Minibinder variants against the bacterial protein RlpA

The target was RlpA, a probable endolytic peptidoglycan transglycosylase from bacteria, and the sequence used may cover just one of its domains.

Target sequence: MMKLFIITTVTLVAAWWACGKSVAYGQDLSVSSTGIASYYSDKFHGRKTANGERYNRHAFTAAHRKLRFGTHVIVTNLRNNRKVKVRINDRGPYVRRRVIDLSYAAARKIGLITKGIGKVRVDIVE

Starting design, a 70-residue minibinder: DDDDDEDALEARIDRFARRAVRIVRSRNGSDPENEALVYRMARAAGISSVYSHRVLKFYYDILEEAEEQQ

The site on the target spanned helix, strand and loop segments. It included the aromatic residues Tyr40, Phe44 and Tyr94, the acids Asp90 and Asp101, and many lysines and arginines. All structures and binding changes described here were predicted by computation, and none was observed in an experiment. Each variant was made from the running best, which at first was the starting design, a binder with no reliable placement on the target.

1. Methionine in place of Phe58, in the binder's third helix, was evaluated for its effect on binding, and the prediction was neutral. Neither version settled into a dependable position on the target, so there were no contacts to compare. The starting design remained the running best.

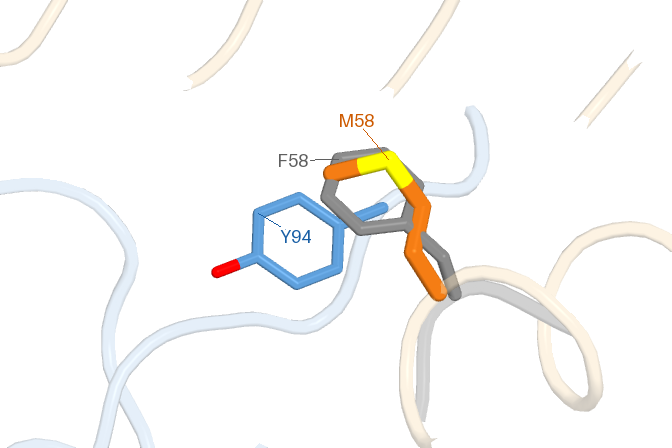
Methionine in place of Phe58 near target Tyr94, with the old side chain in gray, the new one in orange and the target in blue. Each close-up shows one of several predicted models, with close polar atoms joined by dashes; only those that persist from model to model count as bonds in the text.

2. Histidine in place of Ata45's counterpart, Ala45 in the binder's second helix, produced about the same predicted binding as the running best. A methyl group became a larger, polar ring, but the binder's placement stayed uncertain. The mutation was not kept.

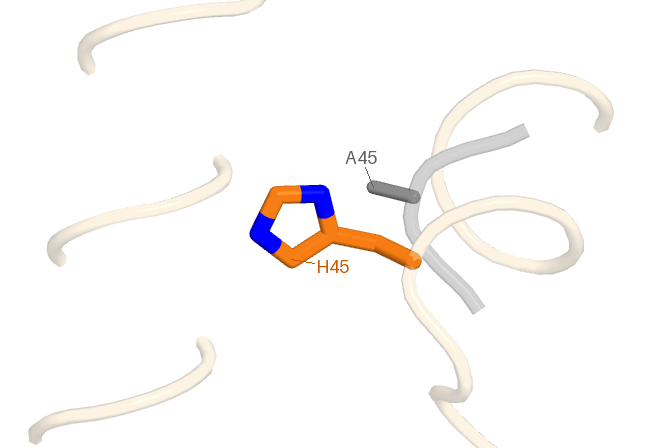
Histidine in place of Ala45, with no target residue near enough to be drawn.

3. Given alanine in place of His53, in the third helix, the variant was expected to surpass the running best in binding the target. The binder now took up a defined position, with Ala53 resting against target Lys48 and Thr49. A methyl group probably fitted where the histidine ring had been too bulky, letting the helix approach this target strand. The variant became the running best.

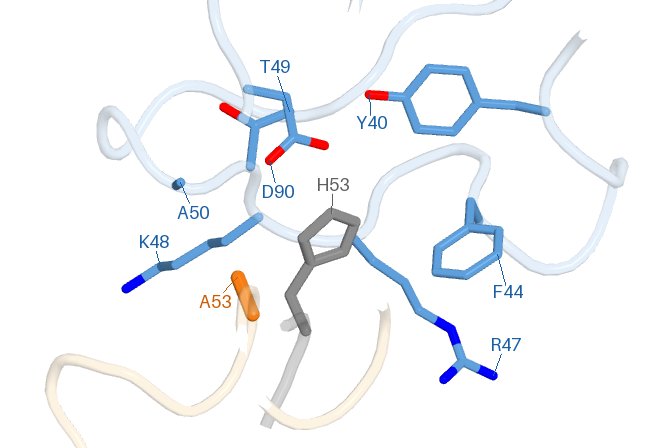
Alanine in place of His53, with nearby target residues including Arg47, Lys48, Thr49 and Ala50.

4. With tryptophan in place of Arg54 and arginine in place of Lys57, both in the third helix, the binder was predicted to bind less tightly. Arg54 had lain against target Arg91 and Tyr94, despite sharing the positive charge of Arg91. Lys57 had contacted target Tyr40 and formed a salt bridge with target Asp101. The variant could not be placed reliably, and the effects of the two mutations could not be separated. The pair was dropped.

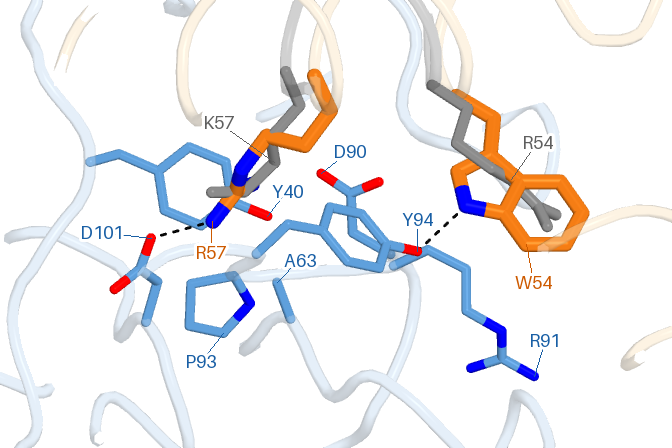
Tryptophan in place of Arg54 and arginine in place of Lys57, near target Tyr40, Asp90, Arg91, Tyr94 and Asp101.

5. Tyrosine in place of Glu35, in the second helix, and aspartate in place of Leu56, in the third, were evaluated together, and the prediction was strongly unfavorable. Glu35 had formed a salt bridge with target Arg47, while Leu56 had leaned on target Phe44 and Arg47. The variant had no dependable binding position. Losing the charge pair, putting a carboxylate beside an aromatic ring, or both could have been responsible. Neither mutation was kept.

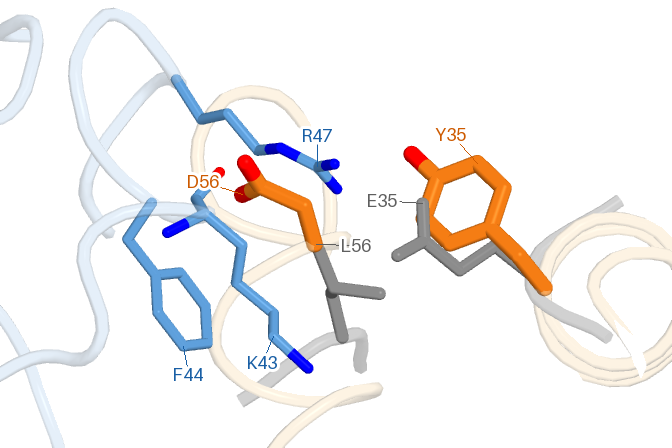
Tyrosine in place of Glu35 and aspartate in place of Leu56, overlaid on the earlier design's pose beside target Lys43, Phe44 and Arg47.

6. Leucine in place of Tyr60, in the third helix, produced looser predicted binding than the running best. Tyr60 had rested on Lys43 and Phe44 in a target helix, and with leucine the binder's placement became uncertain. A broad, flat ring probably covered the lysine's carbon chain and the neighboring phenyl group better than a shorter, branched side chain could. Tyr60 stayed.

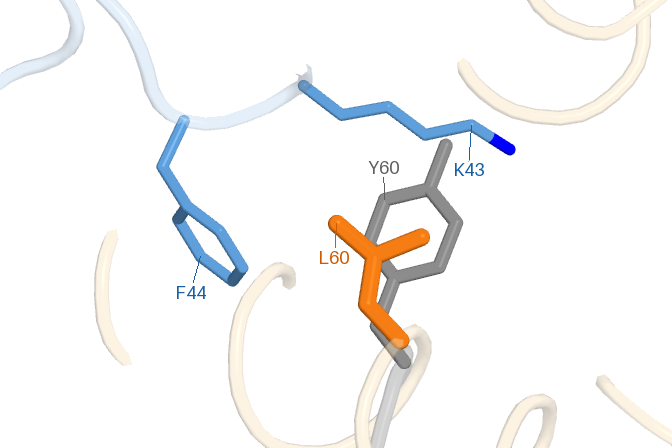
Leucine in place of Tyr60, beside target Lys43 and Phe44.

7. Given lysine in place of Val50, in a binder loop, and tryptophan in place of Arg54, the variant was expected to bind better than the running best. Position 50 made no lasting target contact in either form. Trp54 kept the packing against target Arg91 and Tyr94, removed the like charge beside Arg91 and added a hydrogen bond to Tyr94. Elsewhere, binder Glu65 gained a hydrogen bond to the backbone of target Arg96, while binder Leu56 and Lys57 lost their packing against target Phe44 and Asp101, respectively. The contacts suggested that tryptophan helped, and cast suspicion on Arg57 in variant 4, although neither was tested alone. Both mutations were carried forward.

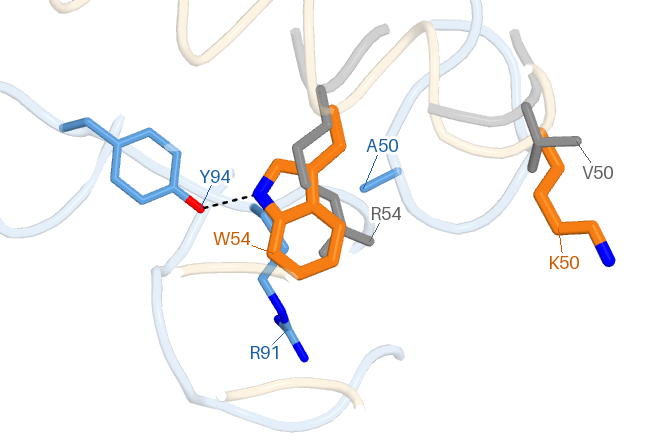
Lysine in place of Val50 and tryptophan in place of Arg54, with target Ala50, Arg91 and Tyr94.

8. With methionine in place of Phe58, the binder was now predicted to bind more tightly. Both side chains lay against target Tyr94, but in the variant binder Glu10 gained a hydrogen bond to that tyrosine and binder Glu65 settled against target Arg96. Flexible methionine may have allowed a closer fit around Tyr94. The same mutation had been neutral in variant 1, perhaps because there was not yet a settled interface to refine. Met58 was kept.

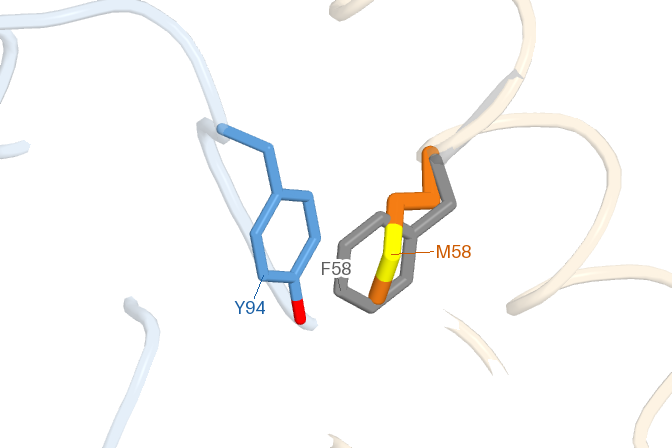
Methionine in place of Phe58, next to target Tyr94.

9. Serine in place of Met58 was evaluated, and the computed effect on binding was strongly unfavorable. Methionine had covered part of target Tyr94, whereas the serine variant had no reliable placement. Small, polar serine probably could not supply the nonpolar surface that both methionine and phenylalanine had offered the ring. The running best was unchanged.

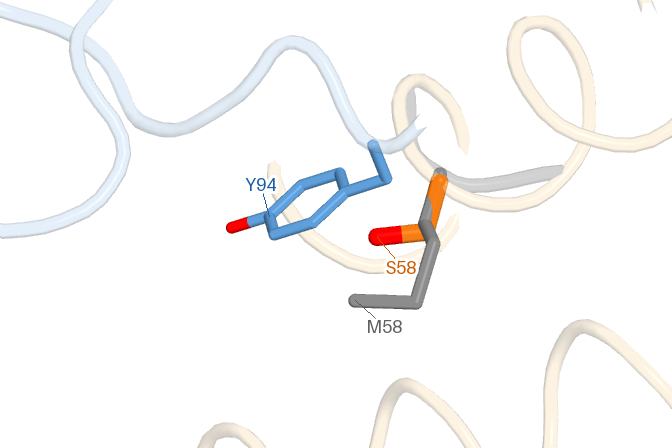
Serine in place of Met58, next to target Tyr94.

10. Leucine in place of Ile62, in the third helix, produced tighter predicted binding than the running best. Either residue only grazed target Tyr94, so the local contacts did not explain the gain. Binder Lys57 did acquire a contact with target Phe44, and leucine's greater preference for helices may have helped. Leu62 was carried forward.

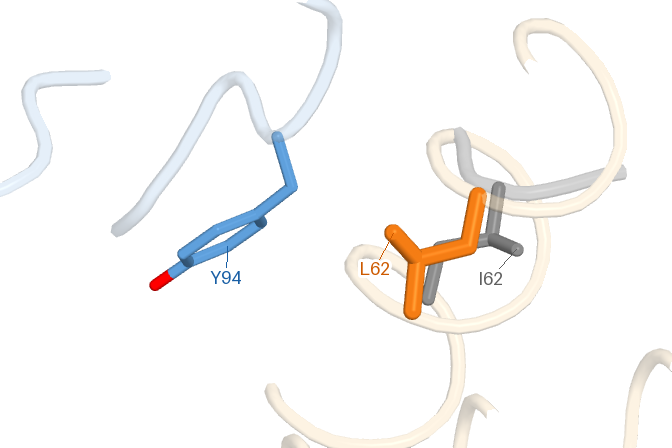
Leucine in place of Ile62, near target Tyr94.

11. Given asparagine in place of Glu10, in the first helix, and phenylalanine in place of Tyr60, the variant was expected to fall far short of the running best. Glu10 had formed salt bridges with target Arg65 and Lys66, and had both packed against and hydrogen-bonded to target Tyr94. The shorter, neutral Asn10 merely brushed Tyr94. Phe60 preserved the contacts with target Lys43 and Phe44, which made position 10 the likelier cause, though a role for the missing hydroxyl could not be excluded. Both mutations were discarded.

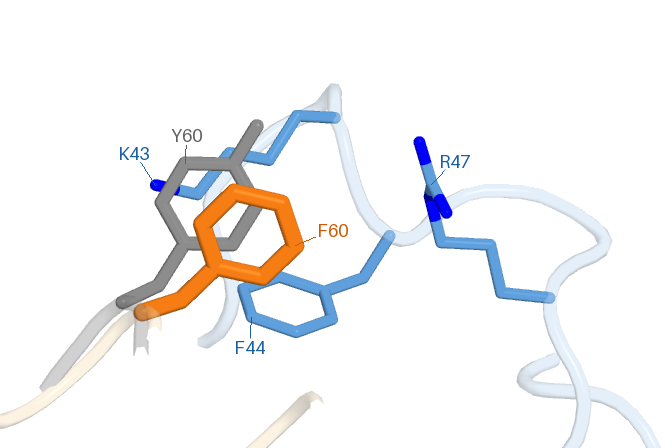
Phenylalanine in place of Tyr60, with target Lys43, Phe44 and Arg47.

12. With proline in place of Leu56 and methionine in place of Leu62, the binder was predicted to bind far less tightly. Leu56 had rested on target Arg47, while Pro56 only skimmed that residue and target Phe44. Met62, like leucine, hardly reached target Tyr94. Binder Glu10 and Trp54 lost their hydrogen bonds to Tyr94, and binder Ala53 lost contact with target Thr49. Proline lacks the backbone hydrogen-bond donor a helix needs, so distortion of the third helix was a plausible, unproven explanation. Neither mutation was kept.

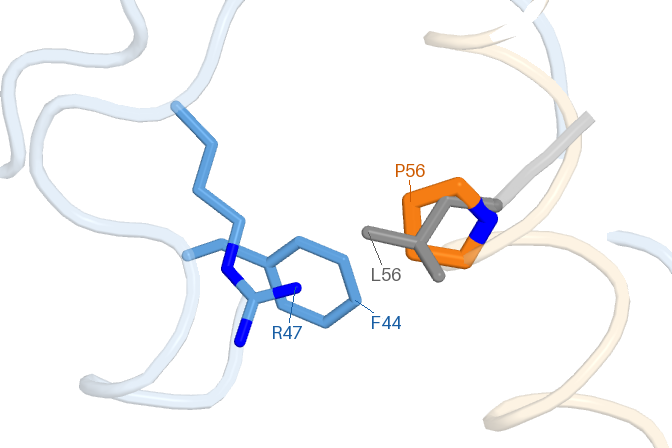
Proline in place of Leu56, beside target Phe44 and Arg47.

13. Glutamate in place of Asp2, in the binder's N-terminal loop, was evaluated, and the prediction was neutral. The charge was conserved, and neither side chain held a persistent contact with the target. Asp2 stayed.

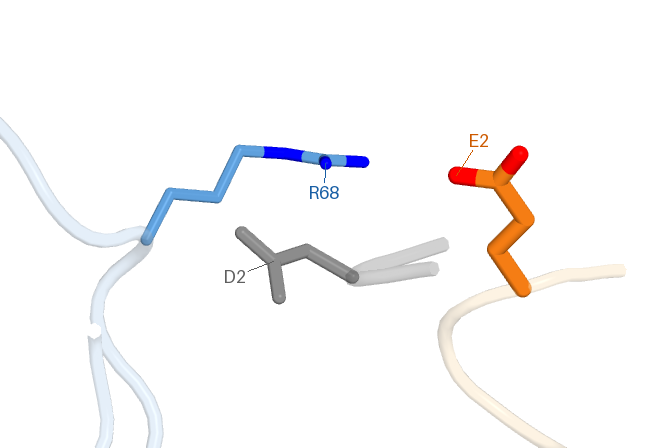
Glutamate in place of Asp2, with target Arg68 drawn and the old binder overlaid on the new pose.

14. Arginine in place of both Trp54 and Lys57 produced much looser predicted binding than the running best. Trp54 had contacted target Ala50, Arg91 and Tyr94. Arg54 still touched Ala50 and Arg91, but gave up the packing and hydrogen bond with Tyr94 and returned a positive charge beside Arg91. Arg57 kept lysine's contacts with target Tyr40 and Asp101, traded target Phe44 for Tyr94, and added a hydrogen bond to Tyr40 and a salt bridge with target Asp90. Elsewhere, binder Glu10 lost its hydrogen bond to Tyr94 and binder Ala53 parted from target Lys48. The new polar contacts apparently did not offset the losses, and the variant was dropped.

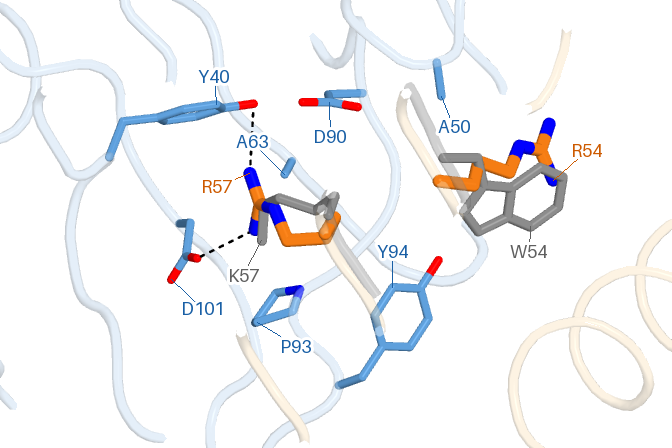
Arginine in place of both Trp54 and Lys57, near target Tyr40, Ala50, Asp90, Tyr94 and Asp101.

15. Given isoleucine in place of Phe16, in the first helix, and glutamate in place of Asp31, in the second, the variant was expected to surpass the running best. Phe16, Ile16 and Asp31 made no lasting target contact, but Glu31 formed a salt bridge with target Lys43, presumably through its extra reach. Binder Trp54, Leu56 and Lys57 lost packing against target Tyr94, Arg47 and Phe44, respectively. The new charge pair was the most visible explanation, although Ile16 might have acted through the binder's own fold. Both mutations were carried forward.

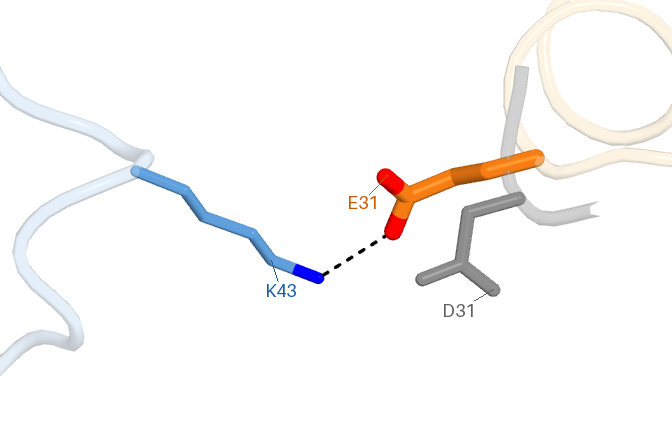
Glutamate in place of Asp31, beside target Lys43.

16. With histidine in place of Ala45 and arginine in place of Lys57, the binder was predicted to bind far less tightly. Position 45 had no steady partner on the target before or after. Arg57 retained lysine's contacts with target Tyr40 and Asp101, and also packed against target Phe44, paired with Asp90 and hydrogen-bonded to the Arg91 backbone. These added contacts did not explain the decline. Every variant containing Arg57 had fared worse, hinting that its larger charged group was costly to accommodate, but each had carried a second mutation. The running best was unchanged.

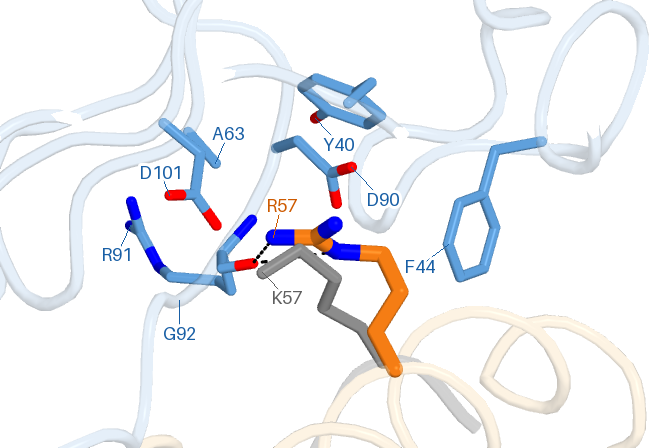
Arginine in place of Lys57, among target Tyr40, Phe44, Asp90, Arg91 and Asp101.

The best design overall was variant 15, which carried the new residues Ile16, Glu31, Lys50, Ala53, Trp54, Met58 and Leu62. It was predicted to bind far better than the starting design, through a confidently modelled interface.

Final sequence: DDDDDEDALEARIDRIARRAVRIVRSRNGSEPENEALVYRMARAAGISSKYSAWVLKMYYDLLEEAEEQQ

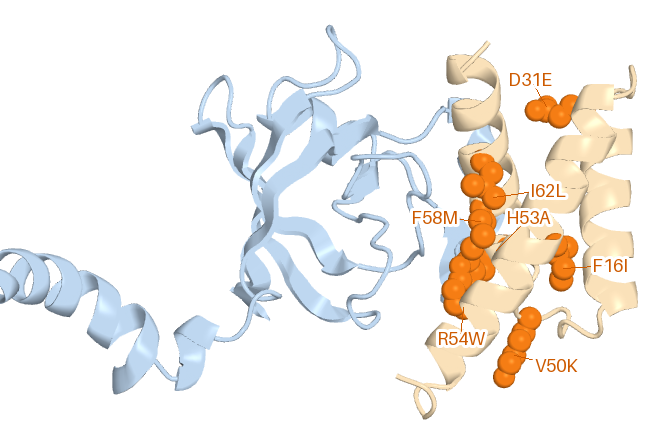
The whole final complex, with the target in pale blue, the binder in pale orange and the side chains that differ from the start as orange spheres.

For this target, the predictions favored a binder whose third helix carried the center of the interface. That helix did best with a small residue at 53 against target Lys48 and Thr49, tryptophan at 54 by target Arg91 and Tyr94, and lysine at 57 reaching target Tyr40 and Asp101. It also favored a flexible, nonpolar side chain at 58 on target Tyr94, an aromatic ring at 60 over target Lys43 and Phe44, and leucine at 62. Binder Asp61 and Glu65, never varied, hydrogen-bonded to the target backbone at Tyr94 and Arg96.

Around that center, the predictions favored acidic side chains facing the target's basic ones. Binder Glu10 paired with target Arg65 and Lys66, Glu31 with target Lys43, and Glu35 with target Arg47. The untested binder residues Glu6, Asp7 and Glu64 met target Arg91, Lys66 and Arg98, respectively. The predictions argued against histidine at 53, serine at 58 and leucine at 60. On the less certain evidence of paired mutations, they also disfavored arginine at 54 or 57, aspartate or proline at 56, and removal of the acids at 10 and 35.